Q: The target is a pyridoxamine 5'-phosphate oxidase putative domain-containing protein from Actinomycetota.

Target sequence: MSVPVDLKDLICTIQDFGLVTYLISSGLSGHPHVTHSKFEIIERSLVFNIGKKSTKNIEQNPNCSLLWPPNKSGGYNLIVDGIMEKFEDDAGQWKFHSNSAILHRTAELSSPGAAGNCVPDCKPV

Starting minibinder sequence: MSEEEMRARFLAYARRKGVRGNGNGPSALFHALKAGVPDVQVDDPELQREVEEVRAFFRRRRQ

The predicted pose of the binder on its target:
């Protein structure tokens, strides 16, 4: 269940979700590294201060994904794929350029213990 | 009416009311409605009329 987000609307959408996200990077090893990262919006770009492990990954492979979980159960995740670029001379600052964005929701599951778990109603007699 | 005008009207209304829909905020709600997701839930009955108008707008453009 994926819903595309128009990139022209992405900043507005990100502000609804918040200014903290999960940053997912991978280096030459291919093993994903995940951090919970704050960012600022500067001139319509996302600017991150990134730790040493994530920086090493990004220098080897600039492709990253960002994940915002839903604010409540049953809501959408926001997933953004993009590329990190060095921001000015600050060794720890990186600018994220978004290439695509989607809203994703887990398929609805039956709740254990809900009144809807009526076994006789689910089988013909 | 253009898609941008419909979007601007919907977002202004939803933000004025403070409604979050499925906890995702007004922009995510608009994108779900544009995509035709059938089980979009809103917590505000007054917003429901706007939801129906957005759905009708995109349904007509598909015909």
């Amino acid at each position: 269940m994926s819903v595309p987000v128009d990139l022209k609307d992405l900043i507005c959408t990100i502000q609804d979700f918040g200014l903290v996200t999960y940053l997912i990077s991978s280096g030459l090893s291919g093993h994903p590294h995940v951090t919970h990262s704050k960012f600022e919006i500067i001139e319509r770009s996302l600017v991150f201060n990134i730790g040493k492990k994530s920086t090493k990954n990004i220098e080897q492979n600039p492709n990253c994904s960002l994940l915002w979980p839903p604010n409540k159960s049953g809501g959408y995740n926001l997933i953004v794929d993009g590329i990190m670029e060095k921001f000015e001379d600050d060794a720890g600052q990186w600018k994220f350029h978004s290439n695509s964005a989607i809203l994703h929701r887990t398929a609805e599951l039956s709740s254990p213990g809900a009144a809807g778990n009526c076994v006789p109603d689910c089988k013909p007699v | 009416m253009s898609e941008e005008e419909m979007r601007a009207r919907f977002l202004a209304y939803a933000r004025r009311k403070g409604v979050r829909g499925n906890g995702n905020g007004p922009s995510a709600l608009f994108h779900a409605l544009k995509a035709g997701v059938p089980d979009v839930q809103v917590d505000d009955p007054e917003l429901q009329r706007e939801v129906e108008e957005v759905r009708a707008f995109f349904r007509r453009r598909r015909q």

A: All structures and binding outcomes here are computed predictions, not measurements.

Q: Binder S27, in helix 2, rests against target C12 and T13, hydrogen-bonding to T13 and, through its backbone, to D16. Any binding benefit from S27A?

A: None. It's a predicted liability, so the starting design remains the current lead. The variant has no reliable placement on the target. In this design, the hydroxyl's bond to T13 may help seat the helix.

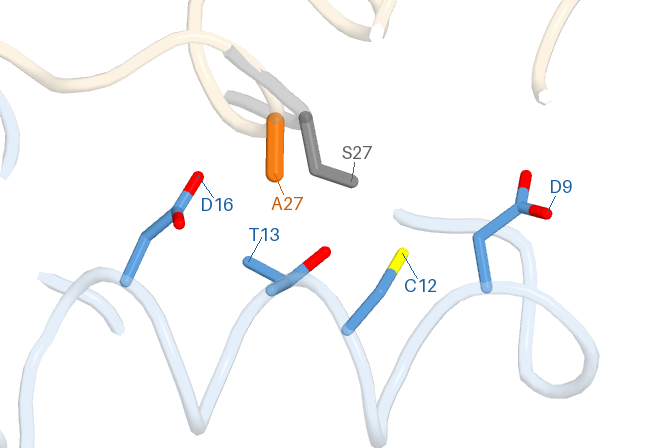
S27A near target D9, C12, T13 and D16, with the old side chain gray, the new one orange and target residues blue. Each close-up shows one of several predicted models, with close polar atoms joined by dashes; the text counts only contacts that most of the models share.

Q: In the binder loop after helix 1, V19 has no stable contact, G23's backbone bonds to target N71, and G25 grazes target D16. Is V19I/G23H/G25P a gain, a loss or neutral?

A: A predicted gain, and it becomes the current lead. I19's backbone bonds to target K72, H23 packs and hydrogen-bonds with target Y76, and P25 lies against target D16 and F17. Binder S27 trades its bond to target T13 for one to D16. Replacing flexible glycines plausibly stiffens the loop while adding contact surface.

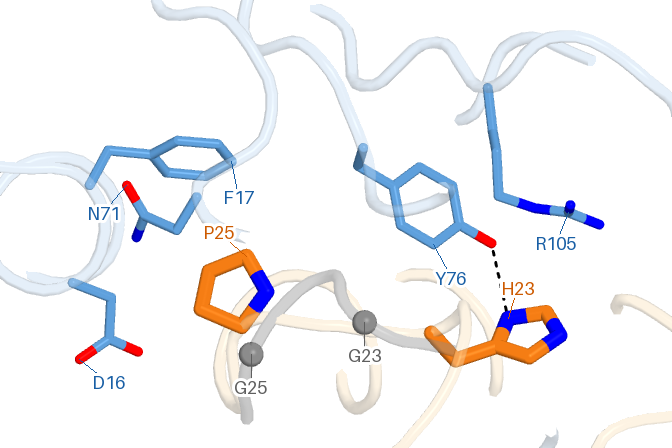
G23H and G25P with target D16, F17, N71, Y76 and R105, the old binder laid onto the new pose.

Q: H23G removes the binder ring that meets target Y76. Does binding survive intact?

A: No, it is predicted to weaken, so H23 stays. Glycine only brushes target N71 and K72. This reversal isolates a contribution from histidine, probably through its contacts, a less floppy backbone, or both.

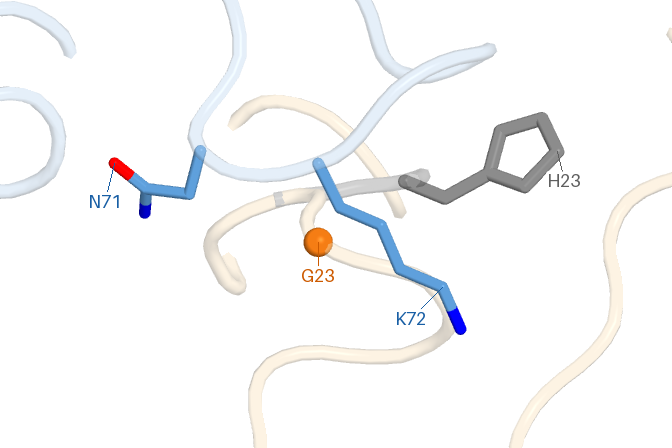
H23G with target N71 and K72, the old binder laid onto the new pose.

Q: Binder loop residue R20 has no lasting contact. In helix 2, P26 grazes target D16, and H31 sits against target V5, D9 and L103. Would R20L/P26K/H31I bind less well than the current lead?

A: Yes, far less well in the prediction, with no dependable bound arrangement. Losing proline's constraint at the helix start could matter, as could putting branched, nonpolar isoleucine beside target D9, but the effects can't be separated.

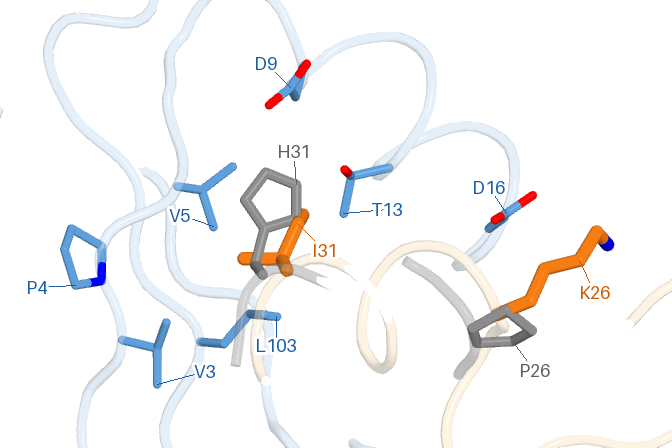
H31I and P26K with target V3, P4, V5, D9, T13, D16 and L103.

Q: Binder R7, in helix 1, forms a salt bridge with target D9. In the loops, P25 covers target D16 and F17, while V42 has no regular partner. Is R7F/P25A/V42K a downgrade?

A: Yes, a large predicted downgrade, and its contacts are uncertain. Phenylalanine cannot pair with an acid, and alanine lacks proline's rigidity, so either could be responsible.

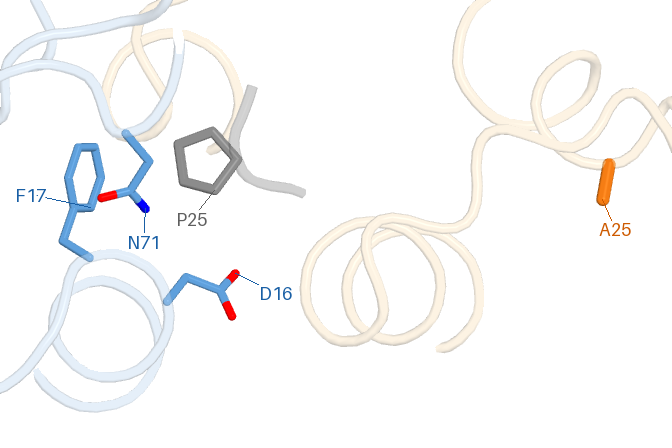
P25A with target D16, F17 and N71, the variant laid onto the earlier design's pose.

Q: Binder Q41, in the loop after helix 2, makes no consistent target contact. Q41I: keep or toss?

A: Keep; predicted binding improves. I41 only skims target G74. Elsewhere, binder N22 gains backbone bonds with target N71 and K72, while binder R15 loses its salt bridge to target D16. With so little direct contact, the benefit may come from how the loops settle.

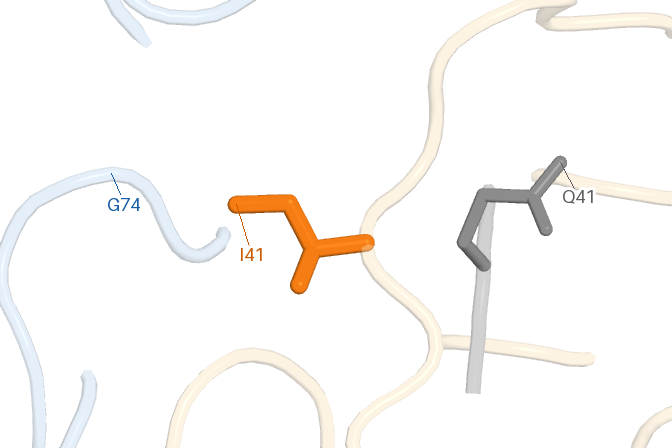
Q41I with target G74, the old binder laid onto the new pose.

Q: Binder H23 now lies along target K72, G74 and G75, N24 bonds to target Y76's backbone, and H31 contacts target V5 and D9. Any benefit from H23G/N24Q/H31E?

A: None. It's a severe predicted liability, with no trustworthy complex. H23G is already unfavorable alone. The longer glutamine may also overshoot its backbone partner, and glutamate may repel target D9.

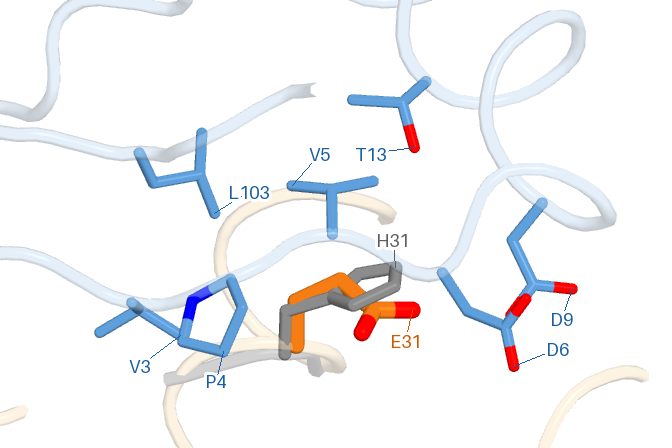
H31E with target V3, P4, V5, D6, D9, T13 and L103.

Q: Binder H31 leans on target V5 and D9. In the following loop, D39 forms a salt bridge with target R105, and V40 grazes target Y76 and R105. Label H31Y/D39W/V40W as gain, loss or neutral.

A: A large predicted loss. The model cannot place this variant reliably. The bulky aromatics may crowd the interface, and tryptophan cannot replace the charge facing R105.

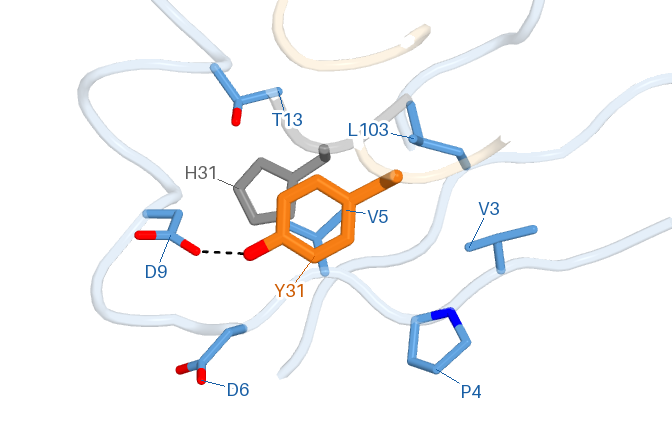
H31Y with target V3, P4, V5, D6, D9, T13 and L103.

Q: Binder F30, in helix 2, has no sustained target contact. Does binding survive F30W intact?

A: Yes, and it is predicted to improve, making this the current lead. W30 doesn't engage the target either. Binder R15 regains target D16, and the backbones of binder G21 and N22 bond to target K72 and N71 respectively, replacing N22's earlier contacts. The larger ring might adjust the binder's internal packing, but no direct contact explains the gain.

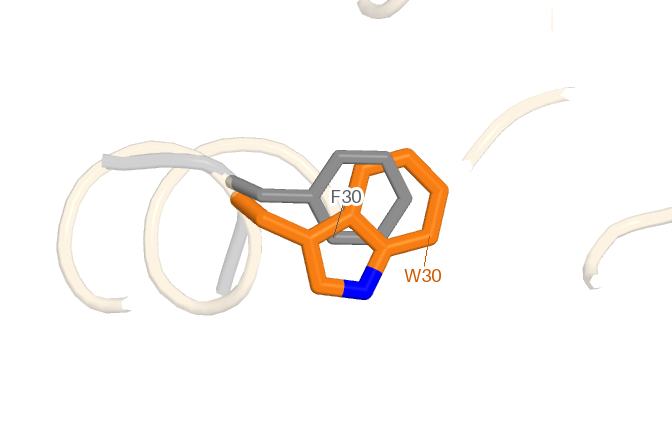
F30W, with no target residue close enough to be drawn.

Q: Binder I41 now rests on target G74. Would I41R bind less well than the current lead?

A: Yes, it is expected to bind less well. Arginine finds no stable partner. A compact nonpolar side chain probably suits the exposed backbone at this glycine better than a long, charged one.

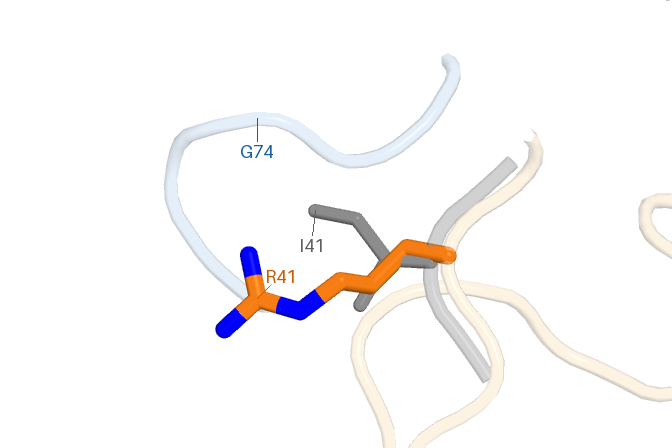
I41R with target G74.

Q: Binder S27 now touches target T13 and D16, bonding to D16 through both side chain and backbone. Should S27A be considered a downgrade here?

A: No, essentially a lateral move in predicted binding, and the current lead stands. A27 preserves the packing and backbone bond, while binder H31 gains a hydrogen bond to target T13. The hydroxyl seems more dispensable than in the starting design, perhaps because the remodeled loop now supports the helix.

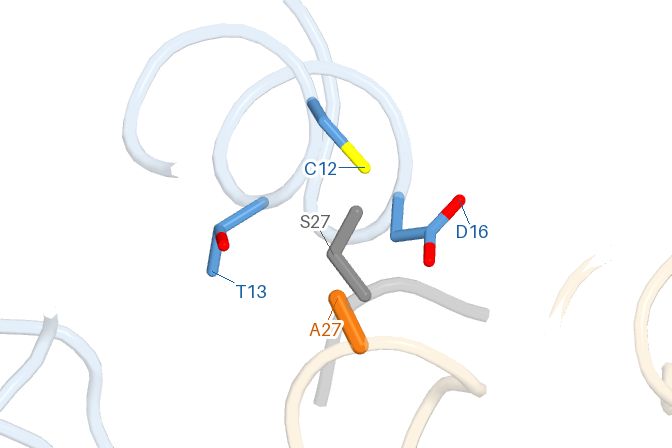
S27A with target C12, T13 and D16.

Q: Binder K17, in helix 1, has no settled contact, G21's backbone bonds to target K72, and S27 still meets target T13 and D16. K17R/G21R/S27A: keep or toss?

A: Keep all three; modeled binding improves. R17 has no firm partner, R21 only brushes target K72, and A27 retains its packing. Neighboring binder R20 now bonds to the backbone of target D16 and F17, and I19's backbone to target N71, although I41 loses its packing against target G74. Since S27A alone is neutral, one or both new arginines probably contribute, perhaps by positioning the loop.

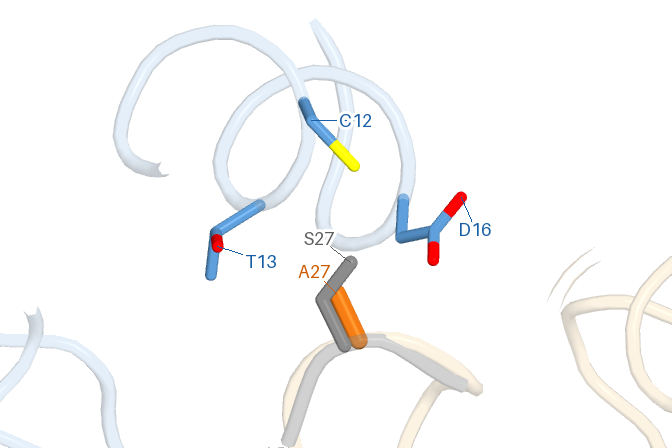
S27A beside target C12, T13 and D16.

Q: Binder R21 makes only glancing contact with target K72. Any benefit from R21V?

A: None. It's a major predicted liability. Valine also grazes K72, but binder R20 loses its hydrogen bonds to target N71 and the F17 backbone. Valine branches close to the main chain and may resist a loop shape that glycine and arginine both allow.

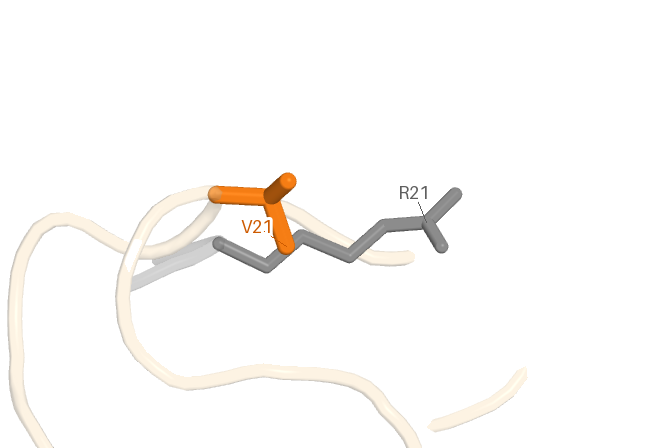
R21V, with no target residue near enough to be drawn.

Q: Binder I19 contacts target D16 and N71. H23 bonds to the backbone of target N71 and S73 and lies against K72 and G74. H31 meets target V5, D9, T13 and L103. Is I19L/H23G/H31A a gain, a loss or neutral?

A: A large predicted loss. L19 keeps target D16 but drops the N71 bond. G23 merely skims the target loop, and A31 scarcely reaches target V3 and L103. Removing both rings likely costs more than is recovered by new contacts such as a salt bridge from binder D43 to target K72.

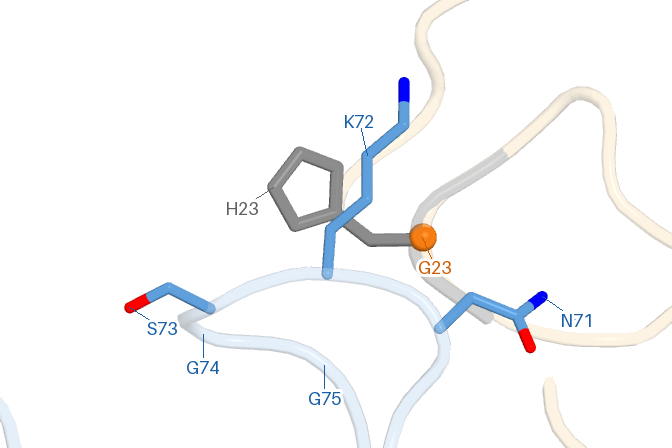
H23G with target N71, K72, S73, G74 and G75.

Q: Binder L11, in helix 1, grazes target C12, N24 bonds to target Y76's backbone, and D39 pairs with target R105. Does binding survive L11K/N24G/D39E intact?

A: No, predicted binding weakens sharply, and no convincing complex emerges. Glycine removes the bonding amide and may loosen the loop, while glutamate keeps the charge but changes its reach. No one replacement can be blamed.

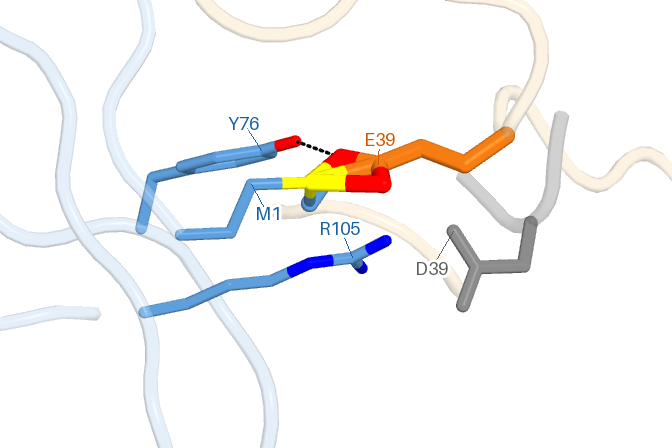
D39E with target M1, Y76 and R105.

Q: Binder K34, in helix 2, pairs with target D6 in the starting design but now has no persistent contact. Would K34E bind less well than the current lead?

A: No, about as well by prediction, and K34 stays. Glutamate finds no stable partner either, which probably explains why reversing the charge is tolerated.

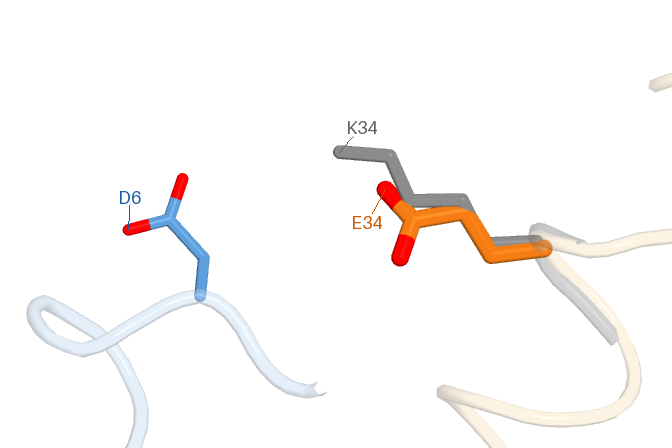
K34E with target D6.

Q: Binder R15, in helix 1, forms a salt bridge with target D16, as D39 does with target R105, while K34 is unpaired. Is R15F/K34Q/D39E a downgrade?

A: Yes, a steep predicted downgrade, with no well-defined placement. Position 34 tolerates glutamate, so suspicion falls on the lost charge at 15, the longer acid at 39, or both.

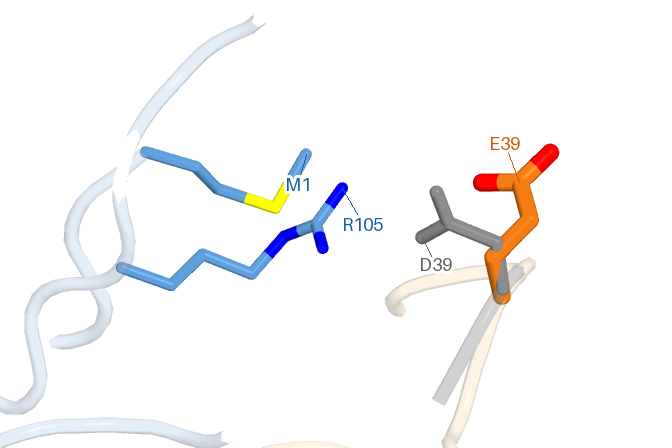
D39E with target M1 and R105, the variant laid onto the earlier design's pose.

Q: Binder R15 pairs with target D16, P26 presses against that same residue, and loop residue V37 contacts target M1. R15L/P26A/V37N: keep or toss?

A: Toss; computed binding worsens greatly, and the new contacts are unresolved. Losing the salt bridge, relaxing the helix start and making a nonpolar contact polar could each contribute.

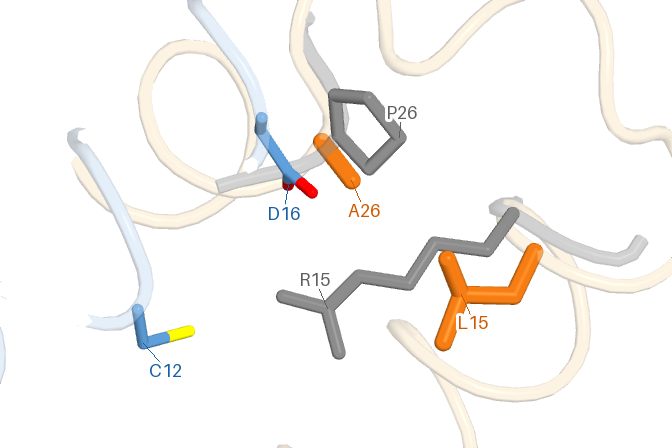
R15L and P26A with target C12 and D16, the variant laid onto the earlier design's pose.

Q: Binder P25 nestles against target D16, F17 and N71. Any benefit from P25R?

A: None. It's a predicted liability. R25 touches the same residues and bonds to the backbone of target D16 and F17, but binder R20 loses its bonds to both, and to N71. The arginines appear to compete for one site, whereas proline leaves room for R20.

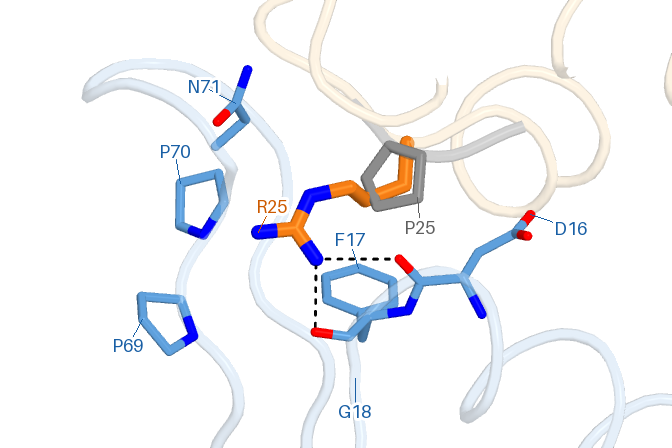
P25R with target D16, F17, G18, P69, P70 and N71.

Q: Which design is best overall?

A: The one carrying K17R/V19I/G21R/G23H/G25P/S27A/F30W/Q41I. It is predicted to bind far better than the start, with a confidently modeled interface.

Final sequence: MSEEEMRARFLAYARRRGIRRNHNPPAALWHALKAGVPDVIVDDPELQREVEEVRAFFRRRRQ

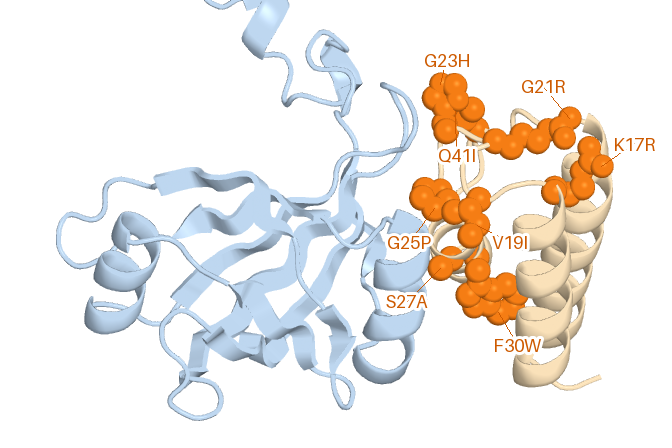
The whole final complex, with the target pale blue, the binder pale orange and side chains that differ from the start as orange spheres.

Q: What does this target want from a binder?

A: The predictions favor a well-shaped binder loop spanning target D16, F17 and the stretch from N71 to Y76, with many hydrogen bonds to the target's backbone. Single replacements support histidine at binder position 23, proline at 25, and arginine over valine at 21. Binder I19, R20, N22 and N24 complete that network.

In binder helix 2, they favor P26 against target D16, small residues at 27 and 28, and H31 against target V5, D9, T13 and L103. Nonpolar binder A35 and V37 cover target V3 and M1. Salt bridges join binder R7, R15 and D39 to target D9, D16 and R105 respectively. Most of these preferences rest on contacts or combined replacements, so they are individually less certain. Binder W30 and I41 each improve predicted binding with little or no direct contact.

The predictions disfavor glycine at binder position 23, valine at 21, and arginine at 25 or 41. They also go against combinations that replace H31 or alter the salt-bridging R7, R15 or D39. Context matters too: S27A harms predicted binding in the starting design, yet is neutral once the surrounding interface has changed.